Mutating a minibinder against an ACT domain-containing protein

The target was an ACT domain-containing protein from unclassified Chloroflexota, possibly represented by a single domain.

Target sequence: MRGSDQGGNIMATELTIKVPNRAGQLAAISTALGDAGVNIAALAGSTLGGKGVVHIVVADKDAARARRALKKAKLRLSSDRKLLEVRLADKPGTLARVAKRLGAGRVSVDSAYLTGIGKRSRTIGFGVKDARKAKKALGR

Starting minibinder: MKIRIERKGPIVFISMESDLPLQELLQEAEKLVEELGLEFPEVLAAVRDEEGKSHVWIAAYDPSAPN

Here is the predicted structure of the unmutated complex.
Amino acid sequence: MRGSDQGGNIMATELTIKVPNRAGQLAAISTALGDAGVNIAALAGSTLGGKGVVHIVVADKDAARARRALKKAKLRLSSDRKLLEVRLADKPGTLARVAKRLGAGRVSVDSAYLTGIGKRSRTIGFGVKDARKAKKALGR
Amino acid sequence: MKIRIERKGPIVFISMESDLPLQELLQEAEKLVEELGLEFPEVLAAVRDEEGKSHVWIAAYDPSAPN
Repeated sequence: MRGSDQGGNIMATELTIKVPNRAGQLAAISTALGDAGVNIAALAGSTLGGKGVVHIVVADKDAARARRALKKAKLRLSSDRKLLEVRLADKPGTLARVAKRLGAGRVSVDSAYLTGIGKRSRTIGFGVKDARKAKKALGR
Repeated sequence: MKIRIERKGPIVFISMESDLPLQELLQEAEKLVEELGLEFPEVLAAVRDEEGKSHVWIAAYDPSAPN
């Protein structure tokens, strides 16, 4: 077996930041994390209007540093959690089928992010409230 | 349901927003990609916000793109 080790698997943490309806909040988050040397792997949420949240995905190894940087910048971190990482075949519909299985197992999916790209696979980081229940729903 | 489609060369970015549960919006996103004839779809992010709106962002390839 050649070259198929776990070295390319990125362990990731989702940070959820509550933002007021103000211009510049995404810039403030990006600056705070950038000043701390934290790379943003994925970003989702509304930063353009209304009350909302911003979801930032960082590598697990950077999560503690990211939390400190956000606190120092007085950005309101409302939660963080490790993502449940699932390796999927690189085929159409596979993500939707996994999400459907989670739903059938009564596991709500709060978020999903592309966290890894392999030759014939993708790793998706799922934000779920009960990772243990989610693993059971997927037969893992 | 709100759908936004933006082209950057042969790459098509799709965003979808709906009151549907996130799992159901992902299924609708798959149908849309298929209906548009796009290839190699990648869901970049999918989030259900605190107001109960689900959001999905997708990048895909348009094999029929001119030039």

All structures and binding outcomes described here were predicted by computation, and none was measured in an assay.

Trial 1. The outcome of A46->V, in the binder's third strand, was no real change in predicted binding. Valine is larger than alanine and generally suits a β-strand, but neither the starting design nor the mutant could be placed reliably on the target. The starting design remained the parent sequence, the best so far and the basis for the next trial.

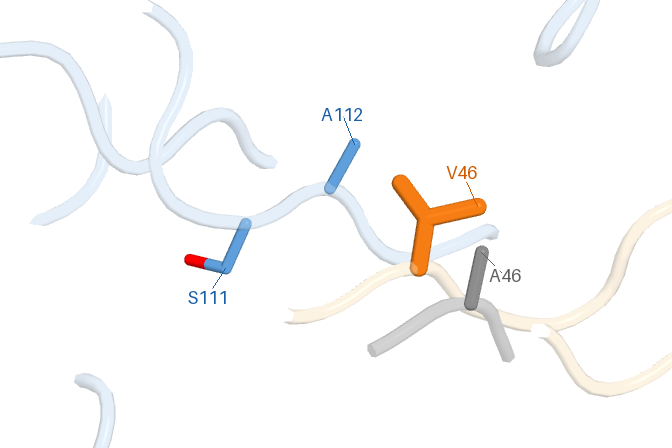
A46->V beside target S111 and A112, with the old side chain in gray, the new one in orange and the target's residues in blue. Each close-up shows one of several predicted models, with close polar atoms joined by dashes; only those that persist from model to model count as bonds in the text.

Trial 2. With L22->H in the first helix and E50->D in a loop, predicted affinity decreased. One mutation replaced a hydrophobic side chain with a polar ring, and the other shortened an acidic side chain. The binder's position was uncertain before and after, so no contact explained the loss, and the effects of the two mutations could not be separated. Both were discarded.

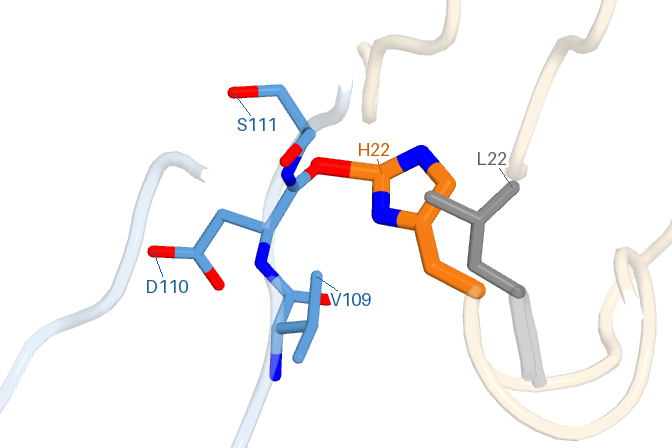
L22->H with target V109, D110 and S111.

Trial 3. For L44->M, in the third strand, the predicted binding outlook was neutral. Methionine is about as large as leucine and also nonpolar, though unbranched and more flexible. This conservative exchange left the placement of the binder unresolved, and the parent sequence stood.

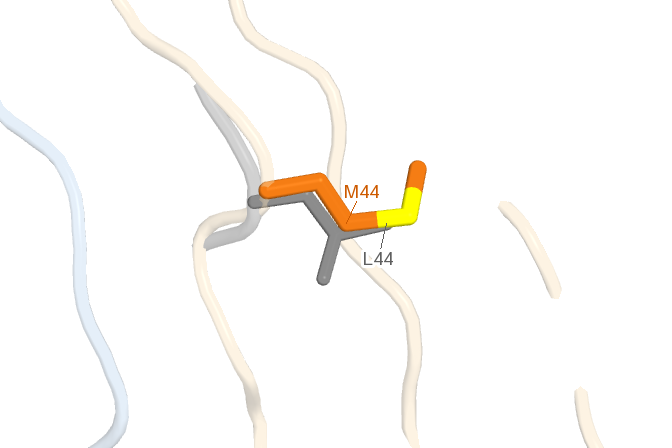
L44->M, with the old binder superimposed on the new pose and no target residue near enough to draw.

Trial 4. As for W57->L, in the fourth strand, the binder ended up binding worse in the prediction. Leucine preserved the hydrophobic character but gave up the broad, flat indole ring. Without a dependable model of either complex, it was unclear whether that ring mattered to the target or to the binder's own fold. W57 was retained.

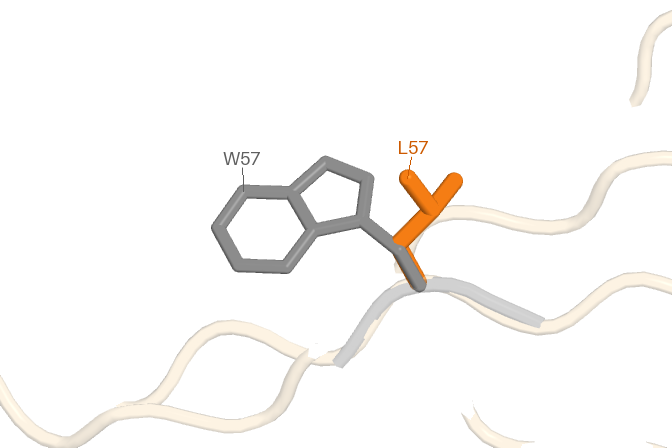
W57->L, with the old binder superimposed on the new pose and no target residue within drawing range.

Trial 5. A46->L left the binder's predicted hold on the target about as it was. The model did now show a hydrogen bond between the backbones of binder L46 and target A112, the kind of bond that joins neighboring strands. Such a bond needs no particular side chain, and since neither valine nor leucine had improved on alanine, extra bulk here appeared to offer little. The mutation was not kept.

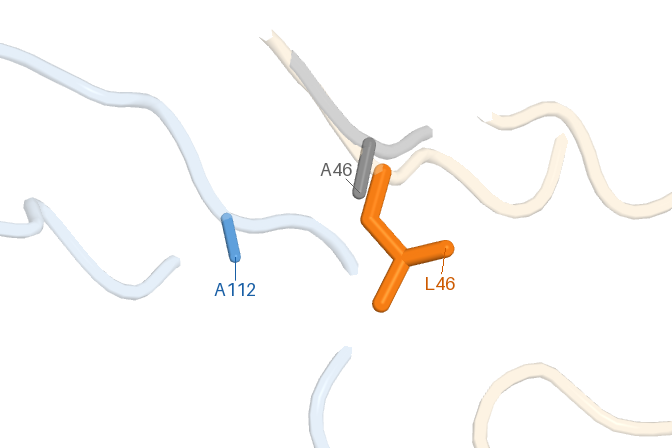
A46->L next to target A112.

Trial 6. Judged against the parent sequence, the L22->N variant's predicted hold was neither firmer nor looser. A small polar amide replaced the leucine in the first helix, and the binder still had no well-defined place on the target. The result suggested that polarity alone at position 22 had not caused the loss in trial 2. L22 stayed.

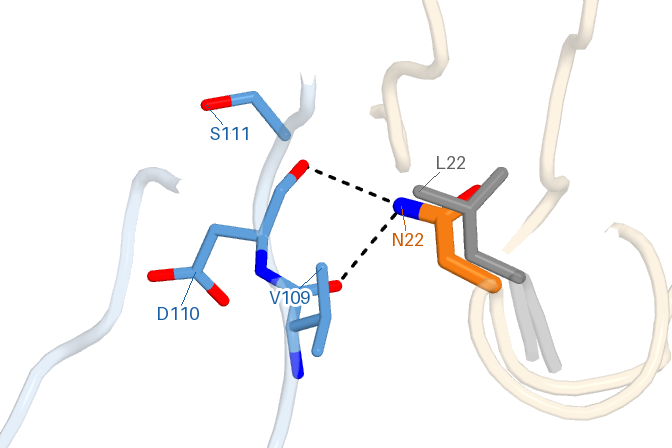
L22->N with target V109, D110 and S111.

Trial 7. The outcome of E42->Q, in the third strand, was essentially unchanged predicted binding. Glutamine removed the negative charge while preserving the length and much of the polarity of the side chain. Neither version gave a trustworthy binding arrangement, so the trial said little about what the target preferred here. The parent sequence was unchanged.

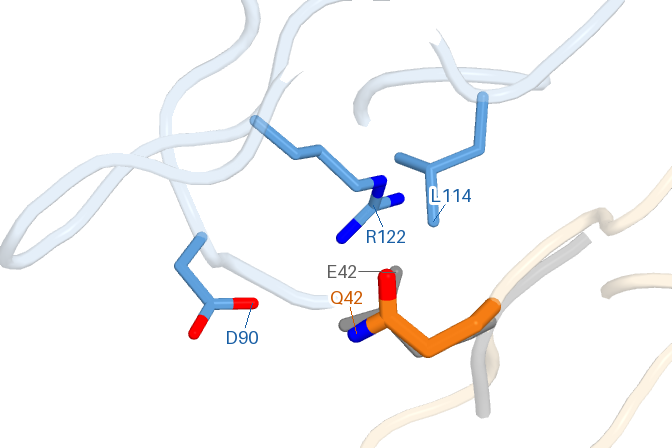
E42->Q with target D90, L114 and R122.

Trial 8. With L22->F, predicted affinity stayed put. The larger aromatic side chain did no more than asparagine to settle the binder onto the target. Side chains of very different size and polarity had now performed alike at position 22, although only in designs whose placement was uncertain. Leucine was again retained.

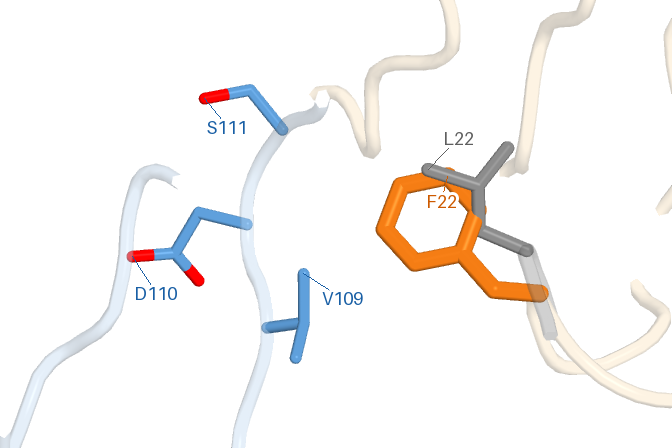
L22->F with target V109, D110 and S111.

Trial 9. For Q23->E, in the first helix, the predicted binding outlook was strongly positive. Where the parent sequence had lacked a reliable position, the mutant docked with E23 against A99 of a target helix. The mutation added a negative charge with almost no change in shape. Attraction to nearby target K100, or stabilization of the start of the binder's helix, might have contributed, but no salt bridge from E23 was seen, and the contact with alanine hardly explained so large a gain. This variant became the parent sequence.

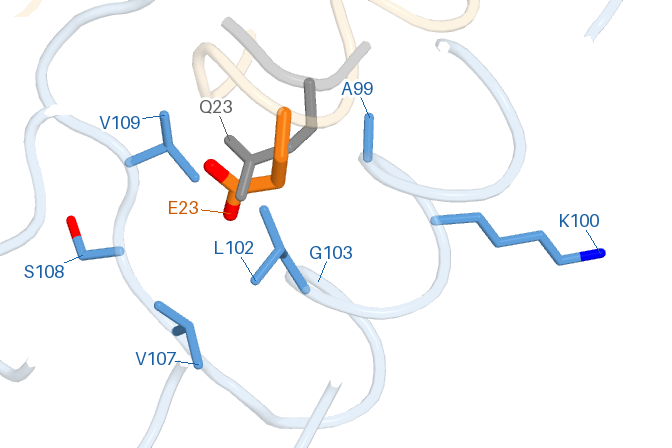
Q23->E among target residues including A99, K100, G103 and V109.

Trial 10. As for V47->Q, in the third strand, the binder was predicted to bind worse. Binder V47 had rested against the rings of target H55 and Y113. Glutamine kept the contact with H55 but lost Y113, and a new contact elsewhere, between binder L22 and target D110, did not make up the difference. A compact, branched, nonpolar side chain probably fitted these rings better than a long, flexible amide. V47 was retained.

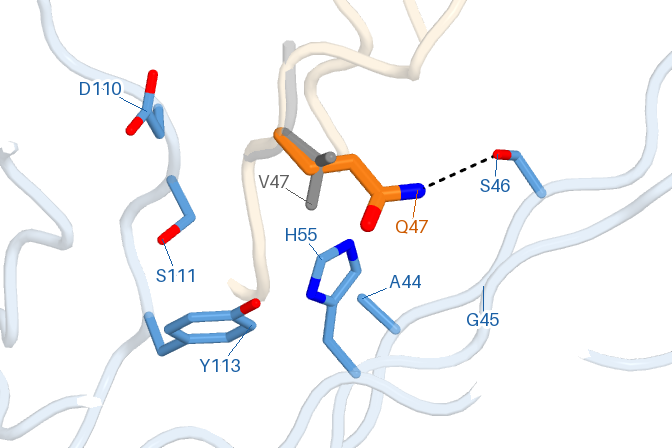
V47->Q with target residues including H55, D110, S111 and Y113.

Trial 11. V33->L, in the first helix, left the predicted hold on the target tighter. Neither valine nor leucine made lasting contact with the target, and binder E30 even lost a hydrogen bond to the backbone of target A96, so the contacts did not account for the gain. Leucine favors helices more than β-branched valine does, and it may have steadied the helix or filled the binder's core better. The mutation joined Q23->E in the parent sequence.

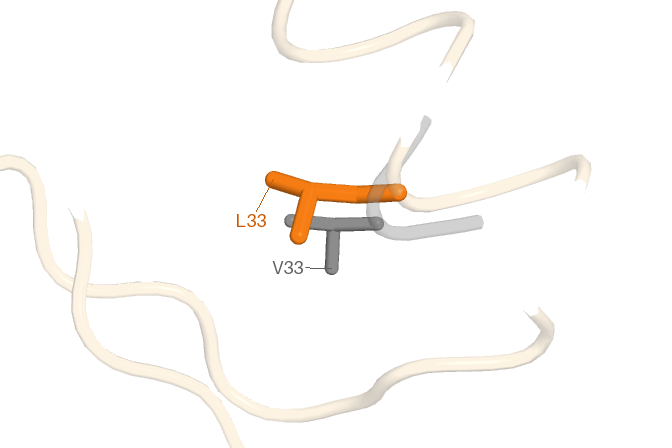
V33->L, with no target residue near enough to draw.

Trial 12. Judged against the new parent sequence, the V47->A variant's predicted hold was much looser. Valine had again lain against target H55 and Y113, whereas alanine only grazed target A44, H55, D110 and S111 and no longer reached Y113. Both substitutions tried here had thus lost the tyrosine and weakened predicted binding. The likely lesson was that this site needed enough nonpolar bulk in the right shape: glutamine supplied it poorly, and a lone methyl group supplied too little. V47 stayed.

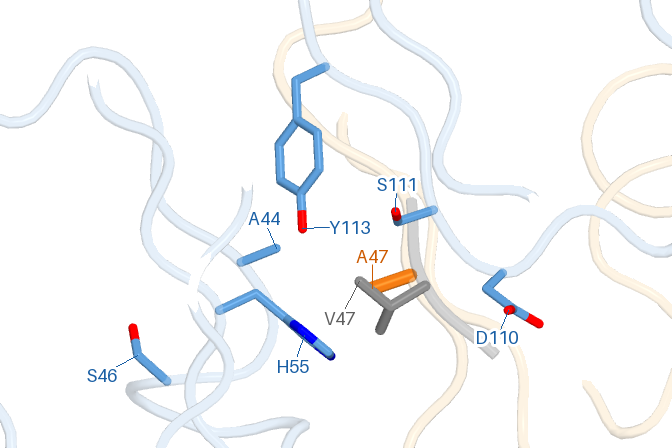
V47->A with target residues including A44, H55, D110, S111 and Y113.

Trial 13. The outcome of V43->I, in the third strand, was no appreciable change in predicted binding. Both side chains leaned on target L95. Isoleucine kept valine's β-branching and hydrophobicity, and its extra carbon found no new partner, which probably explained why the two were interchangeable. The parent sequence kept valine.

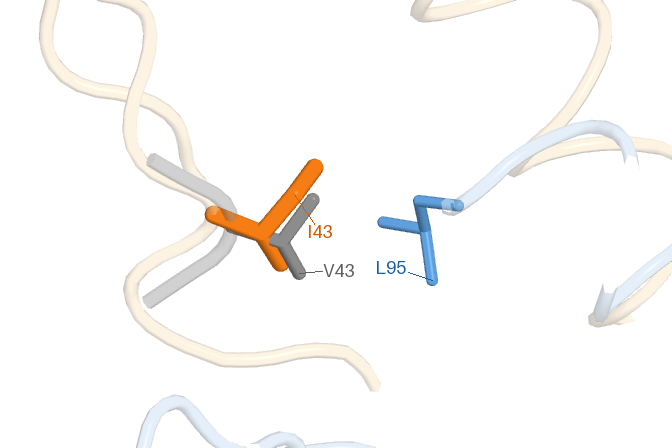
V43->I against target L95.

Trial 14. With E30->D in the first helix and A45->S in the third strand, predicted affinity fell. Binder E30 had nestled against target G93, L95 and A96 and hydrogen-bonded to the backbone of G93. That stretch forms the start of a target helix, where exposed backbone NH groups generally welcome a carboxylate. Aspartate, one carbon shorter, retained only the contact with A96. At position 45, serine preserved alanine's contact with target Y113 and added a hydrogen bond to the backbone of target L43. The shorter reach of aspartate was a plausible cause of the loss, but a cost from placing a hydroxyl at the interface could not be excluded. Neither mutation was kept.

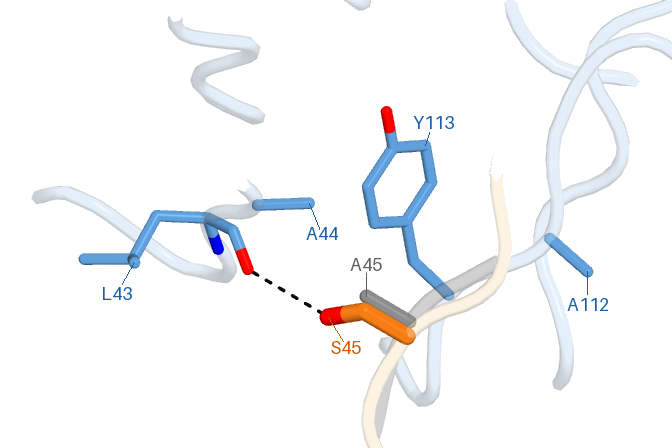
A45->S with target L43, A44, A112 and Y113.

Trial 15. For N67->Q, in the binder's C-terminal tail, the predicted binding outlook was neutral. Neither amide engaged the target consistently, so little effect was to be expected from lengthening it. A contact appeared elsewhere, between binder E51 and target L48, without a clear benefit. The parent sequence stood.

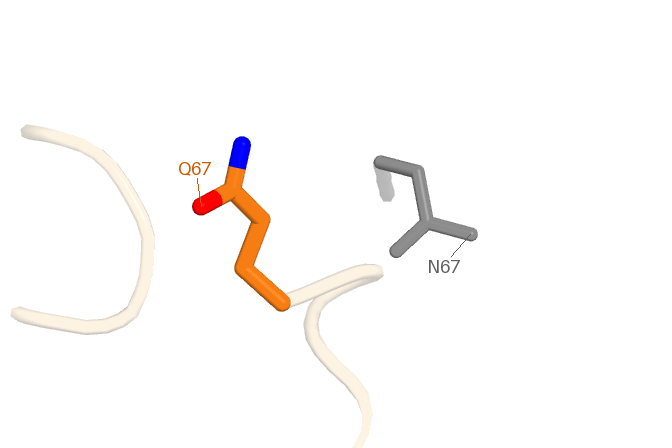
N67->Q, with the old binder superimposed on the new pose and no target residue near enough to draw.

Trial 16. As for E42->L in the third strand together with E51->Q in the following loop, the binder ended up with far better predicted binding. Binder E42 had touched target L114 and R122 and formed a salt bridge with the arginine; leucine gave up that bridge and only brushed target L114 and I117. At position 51, a hydrogen bond to the backbone of target G49 gave way to contact with target L48.

The first helix also changed its contacts. Binder E30 gained hydrogen bonds to the backbones of target L95 and A96, while E23 gained contact with target G103 and lost a hydrogen bond to the backbone of V109. In the third strand, binder V43 parted from target L95. Removing acidic groups near hydrophobic target residues may have let the binder seat itself better, but neither mutation was tested alone, so neither could be given the credit. Both were kept.

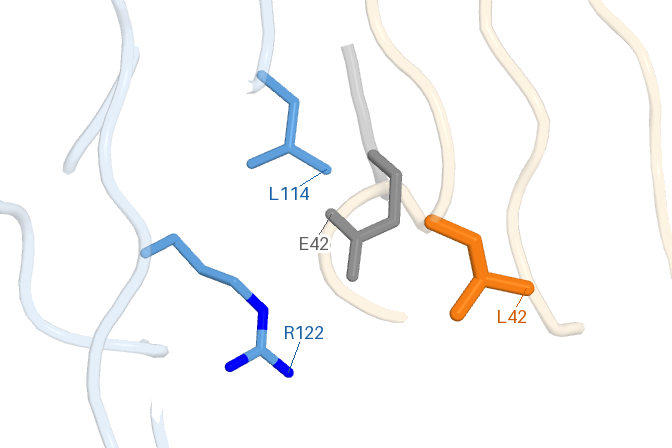
E42->L with target L114 and R122.

The variant from trial 16 was the best overall. It carried Q23->E, V33->L, E42->L and E51->Q, had a confidently modelled interface, and was predicted to bind far better than the starting design.

Final minibinder: MKIRIERKGPIVFISMESDLPLEELLQEAEKLLEELGLEFPLVLAAVRDEQGKSHVWIAAYDPSAPN

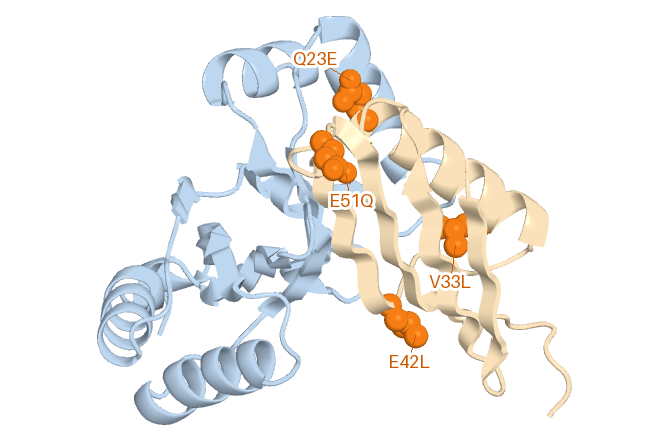
The whole final complex, with the target in pale blue, the binder in pale orange and the side chains that differ from the start as orange spheres.

The predictions favored a binder that paired a strand with the target's sheet and laid a helix along the neighboring target helix. The backbones of binder L44, A46 and R48 hydrogen-bonded to those of target L114, A112 and D110, respectively. Alanine sufficed at position 46, and A45 lay against target Y113. Position 47, against target H55 in the final model, favored the branched, nonpolar valine over either a smaller or a polar residue. Binder W57 met target A44, and its large ring was preferred to leucine in the starting design. Near one end of the paired strand, binder F40 covered target L88, R122 and I124; near the other, E50 formed a salt bridge with target K18.

In the binder's helix, the predictions favored glutamate at position 23, which finally lay against target G103 and V109, and leucine at position 33, away from the target. The long acidic side chain of E30 reached the backbone of target G93, L95 and A96, supported by E34 at P92 and G93. Binder L22, L26 and Q27 contacted target V109, S111, A96, A99 and K100 between them. Uncharged residues at positions 42 and 51 were favored as a pair, even at the price of a salt bridge. The changes to avoid, on these predictions, were alanine or glutamine at position 47, leucine at position 57, and the combinations of L22->H with E50->D and of E30->D with A45->S.